Engineer: The target is pyridoxal 5'-phosphate synthase from Aculeata, or possibly one domain of it.

Target sequence: MMNLMEMATTGKYVGLAKICPEDNPVDLFRIWRDEAIRFQTGLVDVCCLATVSSPNCKVSSRNMMLREFDNDGFVIMTDARSRKVKDMDCNSYTAMCFLWNYKNDFKHHVLRQVRIEGSMKKLERPACQLIYEREPLHCKIRTYLCHQDQPANWDDLNRRYNEILVQAYKGDDLPMPDHVL

Starting minibinder: MDDDLEAYKLSLKSSDDGGSVNGITFEQLVLDDDDDDDPVFTQAIYDLKKGKYKQYVVYSDGRVELIEE

Predicted complex (target, then binder):
Amino acid sequence: MMNLMEMATTGKYVGLAKICPEDNPVDLFRIWRDEAIRFQTGLVDVCCLATVSSPNCKVSSRNMMLREFDNDGFVIMTDARSRKVKDMDCNSYTAMCFLWNYKNDFKHHVLRQVRIEGSMKKLERPACQLIYEREPLHCKIRTYLCHQDQPANWDDLNRRYNEILVQAYKGDDLPMPDHVL
Amino acid sequence: MDDDLEAYKLSLKSSDDGGSVNGITFEQLVLDDDDDDDPVFTQAIYDLKKGKYKQYVVYSDGRVELIEE
Repeated sequence: MMNLMEMATTGKYVGLAKICPEDNPVDLFRIWRDEAIRFQTGLVDVCCLATVSSPNCKVSSRNMMLREFDNDGFVIMTDARSRKVKDMDCNSYTAMCFLWNYKNDFKHHVLRQVRIEGSMKKLERPACQLIYEREPLHCKIRTYLCHQDQPANWDDLNRRYNEILVQAYKGDDLPMPDHVL
Repeated sequence: MDDDLEAYKLSLKSSDDGGSVNGITFEQLVLDDDDDDDPVFTQAIYDLKKGKYKQYVVYSDGRVELIEE
């Protein structure tokens, strides 16, 4: 594998270096994610989450935001009444797919994919609370307002969003609503 | 609407039921550069049970290298 100094001096990017055999896979994920954050103009922490219906073994998927990760796994947050929650509560097998596409320092287009397969575990409410509390204000307001299974009236939602935003600027706290529990 | 939001963790720990496969796969393609001696595609598959990677490296001239830990 050509080191970074060699790549810089030759003007050549190798791109697909051999992966170090001793890397913890979460550490490699972190390295790749950090590089994507540097170079990608779009969202980095988006993954496609696949879930399985227990009664008929049908697969469905949708994009989710990665909320956090550590050596034990990867965390998402979602509406408790959604199809994906019903699936995961009955069959914990899931898969996540991250796709990153960018130009690096050497102007090569780099396409990276991370595919993760495993079992979902529902987090206890205090852990869910901590994740919610770190979200930006506008994300918290959307969580307050949105019902996944109901039609949305845009003007009503926008009015309610602005009302809550004014309350937040007056110093009122936005505690995690019961529908996030 | 007491419990409208849930958080889930996709665990990398192996299942104790013996049938569950937990894995993570890293894949990379460089789209704009094609030197015959350079890798153009790598797939690294981490086997959580063995704690080891298996890698496939594809070169621009079509050579394929298998690397096992």

Analyst: All structures and mutation effects here are computed predictions, not measurements.

Engineer: Binder Tyr8, in strand 1, lies against target Ile76, Thr78, Val85, Met88, Met120 and Lys122 and hydrogen-bonds to Asp89. Binder Tyr46, in strand 3, touches target Pro25. Does Y8D with Y46H impair predicted binding?

Analyst: Yes, predicted binding is impaired, so the starting design remains the template. Histidine still reaches Pro25, but aspartate keeps only Ile76 and Met120. A short, charged side chain probably suits this largely hydrophobic patch poorly.

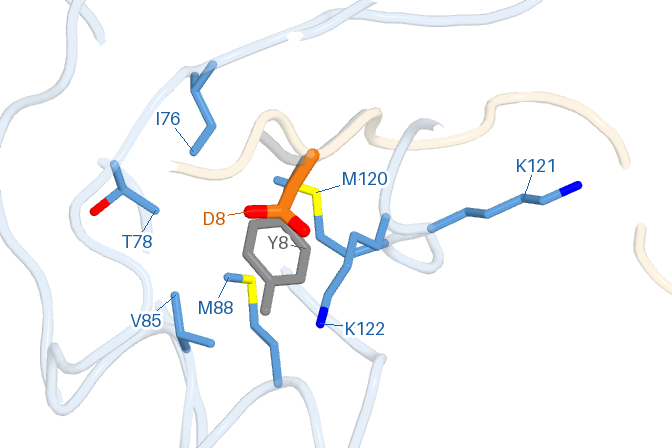
Y8D near target Ile76, Met88 and Met120, with the old side chain gray, the new one orange and target residues blue. Dashes in these pictures mark polar contacts in a single prediction; the discussion ignores those that don't recur across predictions.

Engineer: In strand 1, binder Glu6 touches target Ala80 and Lys122, and Ala7 touches target Leu123 and Cys128. In strand 2, binder Phe26 meets target Pro25, Leu28, Phe29, Trp32 and Val114, while binder Glu27 bonds to target Gln113 and Arg115. How does predicted binding shift with E6L, A7K, F26L and E27K?

Analyst: It shifts downward. Binder Leu6 and Lys7 find new neighbours, but Leu26 loses target Pro25 and Phe29, and the charge reversal at 27 removes the Arg115 salt bridge. Either loss could contribute.

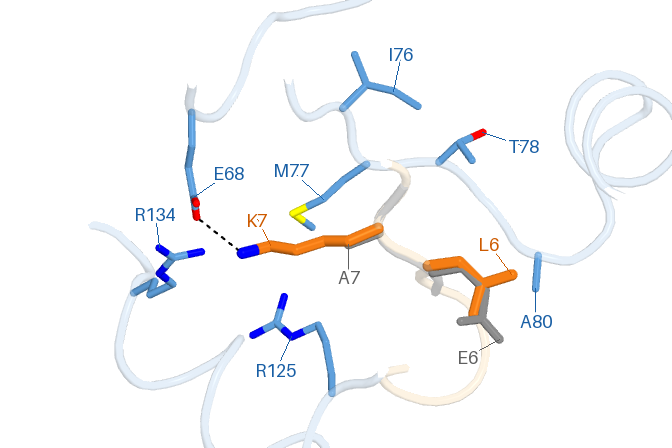
A7K and E6L near target Met77, Thr78 and Ala80.

Engineer: Binder Ile24, in strand 2, contacts target Pro25, Phe74, Val114 and Ile116. What's the verdict on I24M with E6A, Y8W and Y46F?

Analyst: Unfavourable, with weaker predicted binding. Binder Met24 trades target Val114 for Phe29, and Phe46 keeps Pro25. Alanine loses the glutamate's packing and tryptophan loses the Asp89 hydrogen bond, so extra bulk apparently doesn't compensate.

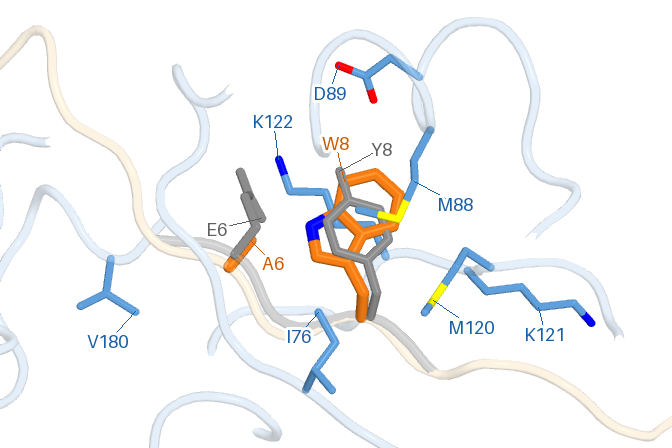
Y8W and E6A near target Met88, Asp89 and Lys122.

Engineer: Binder Leu12, in a loop, rests on target Gly73 and Phe74, with a backbone bond to Asp72. Binder Gln43, in strand 3, grazes target Arg115. Do Y8F, L12Q, Q43E and Y46M hurt in the model?

Analyst: Yes, severely. Phenylalanine keeps the tyrosine's packing but cannot hydrogen-bond to Asp89. Binder Gln12 swaps its old contacts for a bond to target Asn71, Glu43 has no stable partner, and Met46 moves from Pro25 to Ile19. The missing hydroxyl is only one suspect.

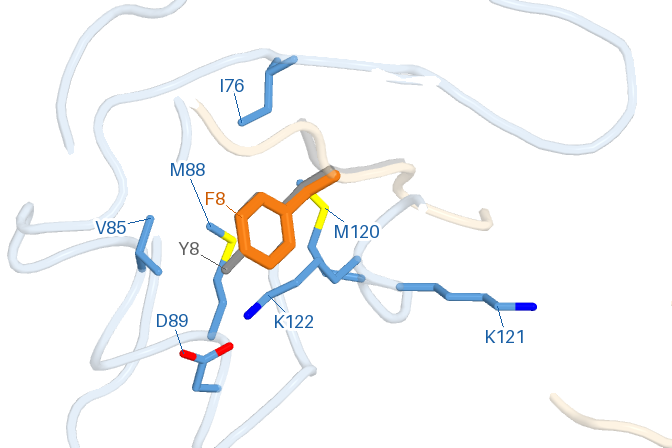
Y8F near target Val85, Met88 and Asp89.

Engineer: Binder Leu10, in strand 1, nestles among target Met96, Ile116, Gly118, Ser119 and Met120. Binder Asp33, in a loop, has no lasting contact. How does modelled binding move with L10Y, F26V, D33H and Y46M?

Analyst: Sharply downward, and the model cannot place the binder reliably. Tyrosine may crowd the leucine's site while valine underfills the phenylalanine's, but there are no dependable contacts to check.

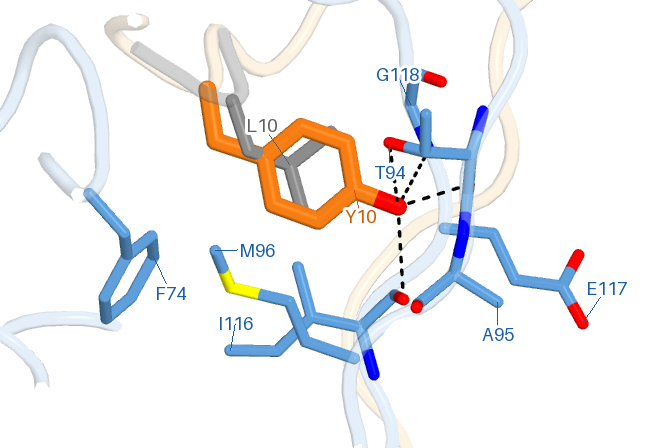
L10Y near target Phe74, Met96 and Ile116.

Engineer: In strand 2, binder Thr25 touches target Arg115, and binder Gln28 hydrogen-bonds to target Gly15 and Arg112. Binder Ile67, in strand 5, touches target Lys18. Your verdict on E6Q, T25I, Q28N and I67F?

Analyst: Neutral: predicted binding is about unchanged. Binder Gln6 and Ile25 preserve the old contacts, while Asn28 keeps Arg112 and bonds to target Ala17 instead of Gly15. Binder Phe67 leaves the interface. Most interactions survive or are replaced, which may explain the tolerance.

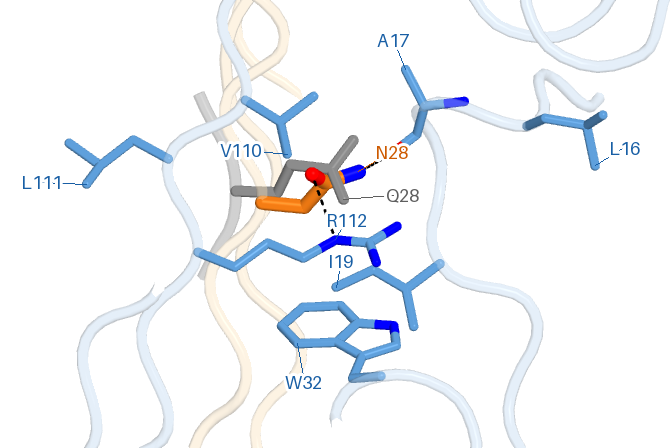
Q28N near target Ala17, Trp32 and Arg112.

Engineer: Returning to binder Glu6, Phe26, Gln43 and Tyr46, do E6D, F26E, Q43E and Y46N impair predicted binding?

Analyst: Yes, greatly, and no trustworthy complex emerges. Putting a charge into the hydrophobic site around target Phe29 and Trp32 is a plausible cause, though it isn't isolated.

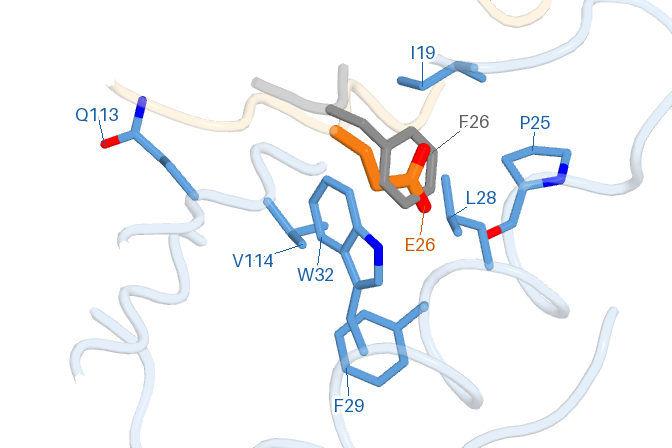
F26E near target Leu28, Phe29 and Trp32.

Engineer: Binder Ala44, in strand 3, touches target Ile19. Binder Gln55, in strand 4, touches target Lys18 and Ile19 and hydrogen-bonds to the latter's backbone. Is any shift predicted with A44V and Q55W?

Analyst: A downward one. Both still contact Ile19, and tryptophan reaches target Pro21, but Lys18 and the hydrogen bond are lost. This loop's exposed backbone may prefer a polar partner.

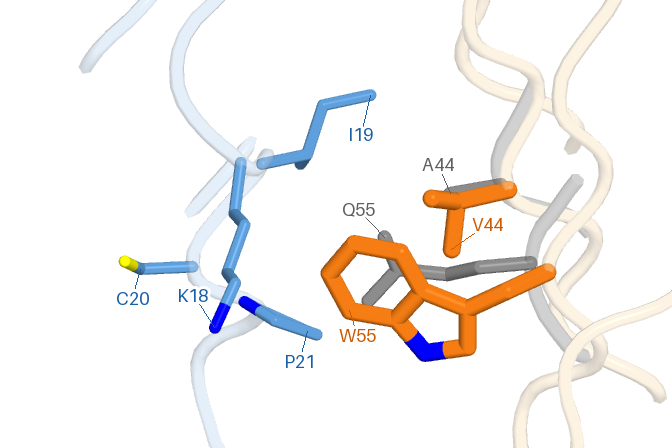
Q55W and A44V near target Lys18, Ile19 and Pro21.

Engineer: What's the verdict on A7L, Y8Q, I24E and E27T, at binder positions we've met in strands 1 and 2?

Analyst: Very unfavourable, with much weaker predicted binding. Leucine gains packing, including target Met77 and Ile131. However, binder Gln8 loses target Thr78, Val85 and Asp89, Glu24 keeps only Pro25, and Thr27 loses the salt bridge. Polar replacements at hydrophobic sites probably outweigh the gain.

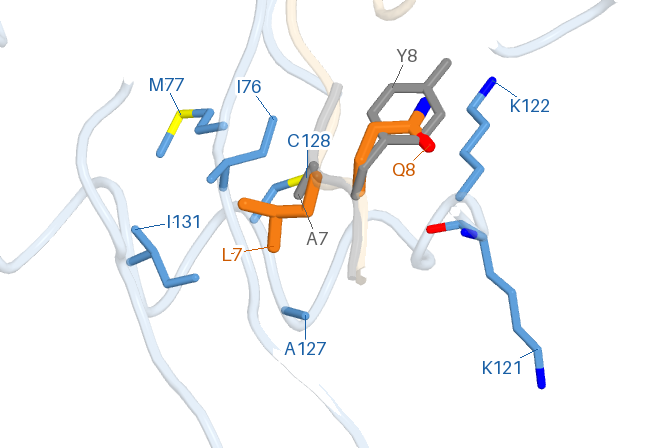
Y8Q and A7L near target Ile76, Met77 and Ile131.

Engineer: Binder Lys9, in strand 1, forms a salt bridge with target Asp70. Binder Leu29, in strand 2, lies against target Leu111. Are A7D, K9Y, E27Y and L29V predicted to impair binding?

Analyst: Yes, they are. Tyrosine at 9 hydrogen-bonds to Asp70, but both the Asp70 and Arg115 salt bridges vanish. Valine loses the Leu111 packing, and aspartate sits among hydrophobic target residues such as Val75 and Met77. Backbone pairing survives, suggesting the side chains are responsible.

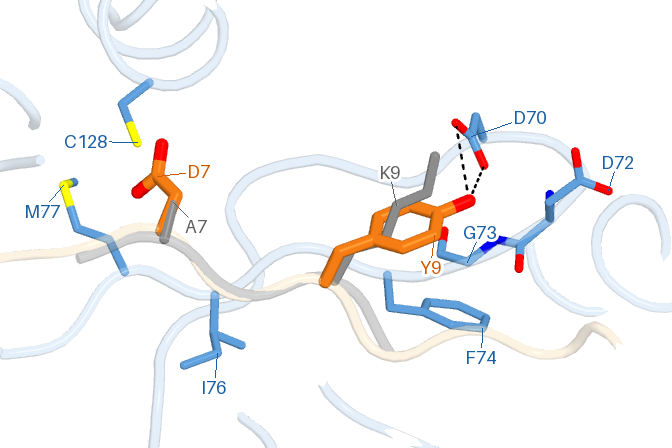
K9Y and A7D near target Asp70, Asp72 and Met77.

Engineer: How does predicted binding shift when E6A, Y8D and L10Y, all in strand 1, join L29W?

Analyst: It hardly shifts, although the pose does. Strand 1 slides two residues along, so binder Tyr10 occupies the former Tyr8 site and Asp8 forms a salt bridge with target Lys122. Alanine moves to target His179, and tryptophan adds Gln113. Refilling the aromatic site probably offsets Y8D.

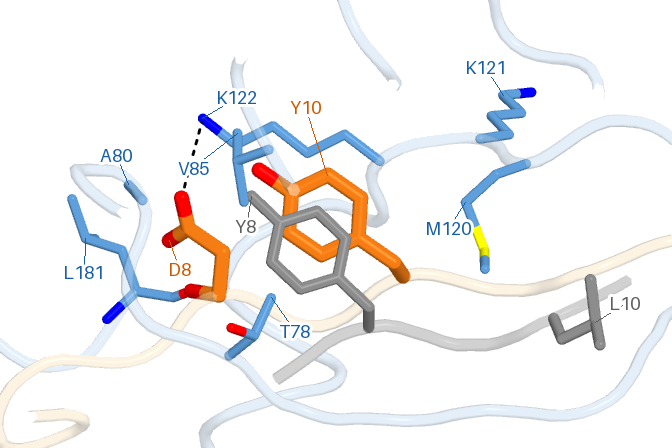
L10Y and Y8D near target Val85, Met120 and Lys122, with the old binder laid onto the new pose.

Engineer: Binder Gly23, in strand 2, pairs with target Glu117 through its backbone. What's the verdict on G23R with Q28L, at the glutamine bonded to Arg112?

Analyst: Neutral, with similar predicted binding, so the template stays. Arginine adds a salt bridge to Glu117, while leucine touches target Gly15 and Arg112 without hydrogen-bonding. The effects may cancel, or both may be small.

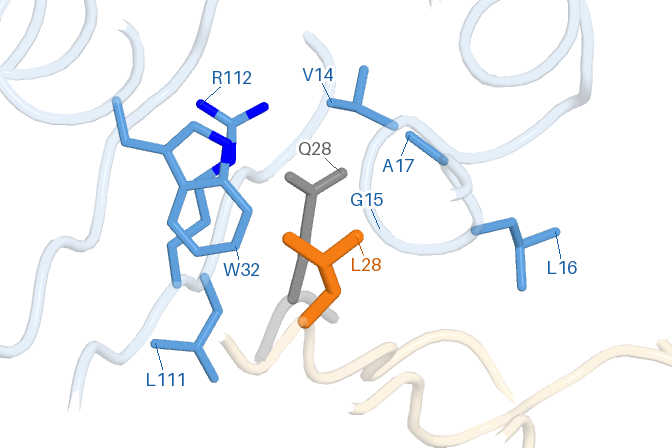
Q28L near target Gly15, Leu16 and Arg112.

Engineer: Binder Asp4, in the opening loop, makes backbone bonds to target Ala80, Asp178 and His179. Does D4Y with I67Y, beside target Lys18, impair predicted binding?

Analyst: No, it improves it, and this variant becomes the template. Binder Tyr4 keeps only the Ala80 bond but lies against target Arg81, and Tyr67 retains Lys18. Binder Leu5 also gains target Tyr132. An aromatic ring against arginine, and less negative charge near Asp178, may help, though neither mutation appears alone.

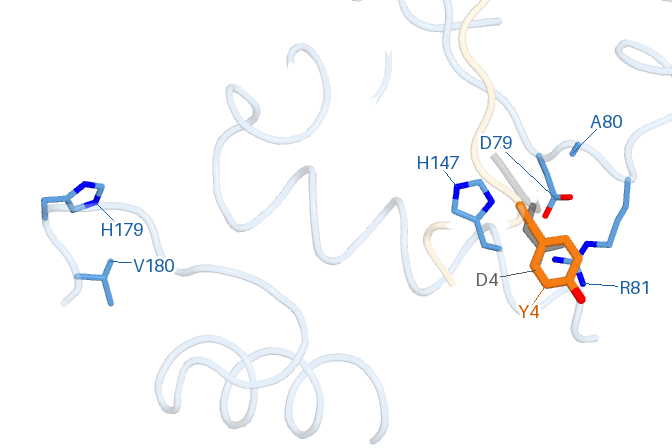
D4Y near target Ala80, Arg81 and His179.

Engineer: In this template, binder Lys9 still pairs with target Asp70, and binder Leu31, in strand 2, touches target His109. Which way does modelled binding go with K9R and L31D?

Analyst: Downward. Arginine keeps the lysine's packing but misses the salt bridge, despite its charge. Aspartate exchanges packing for a backbone bond to His109. Side-chain geometry may matter as well as charge.

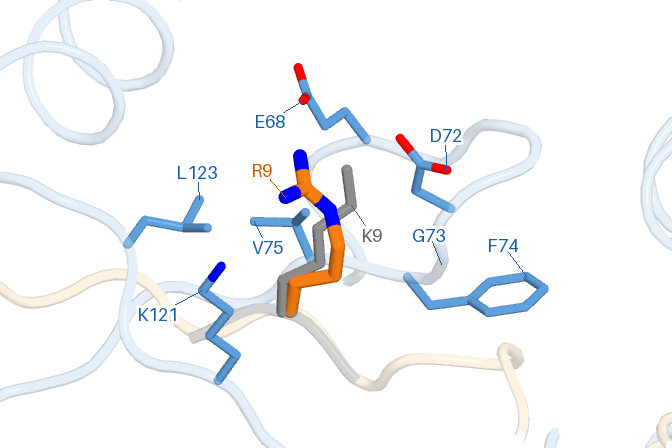
K9R near target Asp72, Val75 and Leu123.

Engineer: Binder Pro39, in a loop, brushes target Leu16, and binder Gln55 still bonds to target Ile19. What's the verdict on P39A and Q55N with L10F and F26M at the hydrophobic sites?

Analyst: Strongly unfavourable in the model. Binder Phe10 adds target Thr94 and Glu117, but Met26 loses Pro25, Asn55 loses the hydrogen bond, and Ala39 makes no stable contact. Binder Tyr8 and Ile24 also shed contacts, hinting at a disturbed fit.

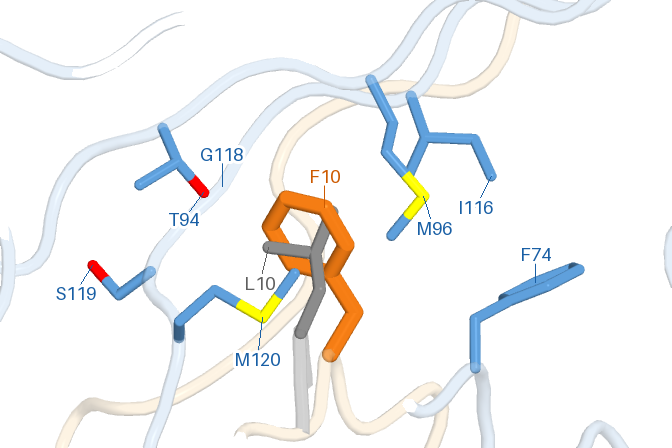
L10F near target Thr94, Met96 and Ile116.

Engineer: Binder Ser11, in strand 1, pairs with target Ser119 through its backbone, and binder Thr42, in strand 3, skims target Ala17. Do S11H and T42N impair predicted binding?

Analyst: Yes, and the pose moves. Histidine keeps the backbone bond, while asparagine has no firm contact. Binder Tyr8 loses target Asp89, and binder Lys13 loses its salt bridge to target Asp72. These losses may matter, but the local contacts don't explain the movement.

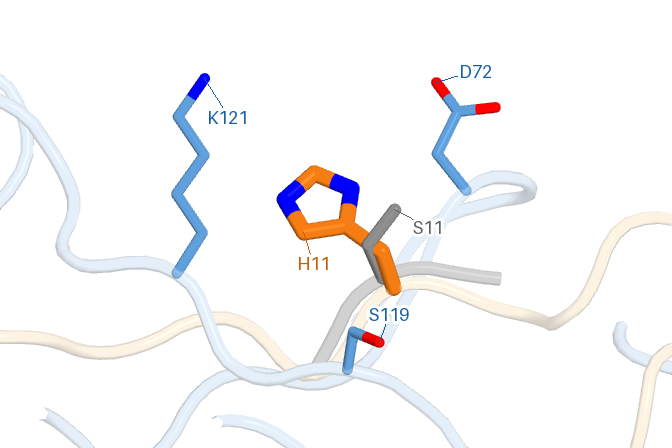
S11H near target Asp72, Ser119 and Lys121.

Engineer: With binder Tyr4 against target Arg81 and Phe26 in its hydrophobic site, how does predicted binding shift with Y4F and F26N?

Analyst: Steeply downward. Binder Phe4 reproduces the tyrosine's contacts, whereas Asn26 loses target Pro25 and Phe29. That points to F26N, a small polar residue in a site that seems to need a ring.

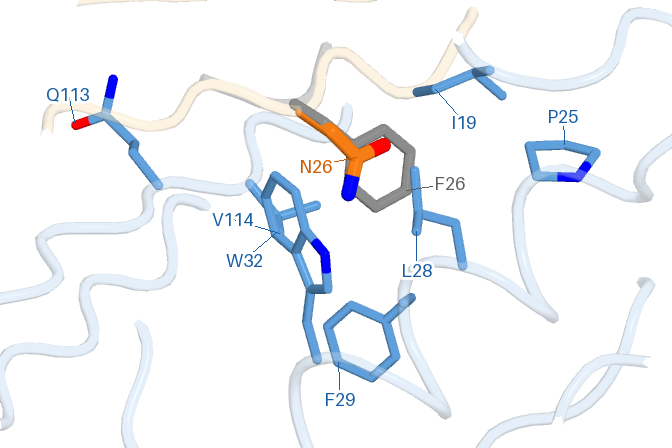
F26N near target Pro25, Phe29 and Trp32.

Engineer: Binder Asn22, in a loop, lies loosely by target Glu117, Gly118 and Ser119, and binder Gln55 bonds to Ile19. In strand 5, binder Leu66 has no regular partner and Glu69 grazes target Pro21. Your verdict on N22T, Q55E, L66I and E69S?

Analyst: Favourable: predicted binding improves, making this the template. Binder Glu55 touches target Leu16 and bonds to Ala17's backbone, and Ser69 settles against Pro21. Binder Thr22 and Ile66 contribute little contact, while binder Asp38 gains a salt bridge to target Lys12. A better fit along this target loop is plausible, but no mutation earns the credit alone.

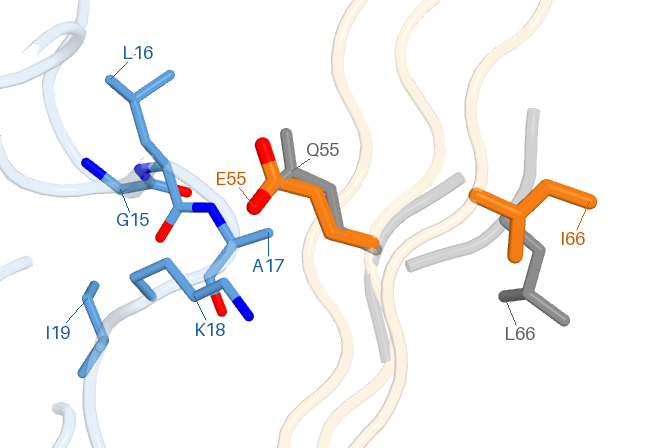
Q55E and L66I, with target Leu16, Ala17 and Ile19.

Engineer: Which design is best overall?

Analyst: That last variant, carrying D4Y, N22T, Q55E, L66I, I67Y and E69S. It has a confidently modelled interface and is predicted to bind better than the start.

Final sequence: MDDYLEAYKLSLKSSDDGGSVTGITFEQLVLDDDDDDDPVFTQAIYDLKKGKYKEYVVYSDGRVEIYES

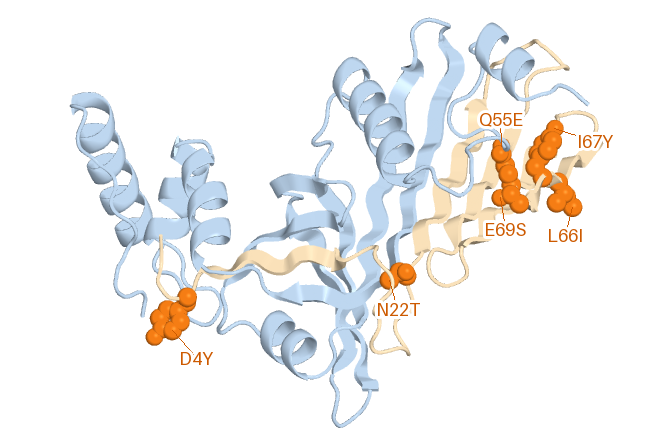
The final complex, with the target pale blue, the binder pale orange and side chains that differ from the start as orange spheres.

Engineer: What does this target want from a binder?

Analyst: The predictions favour two binder strands paired with the target's backbone and anchored by hydrophobic side chains. Strand 1 needs an aromatic, preferably tyrosine, by target Val85, Met88 and Asp89, and suits leucine by Met96 and Ile116, here at binder positions 8 and 10. Strand 2 suits isoleucine at 24 and phenylalanine at 26, against target Pro25, Phe29 and Trp32. Every variant replacing binder Phe26 or Tyr46 fares worse, though always with other mutations.

Around these anchors, the predictions favour binder Lys9 facing target Asp70, binder Glu27 facing target Arg115, an aromatic at 4 beside target Arg81, and a polar residue at 55 that reaches the target loop's backbone. They argue against breaking those salt bridges, and against shrinking the anchors or making them polar unless another residue fills the site.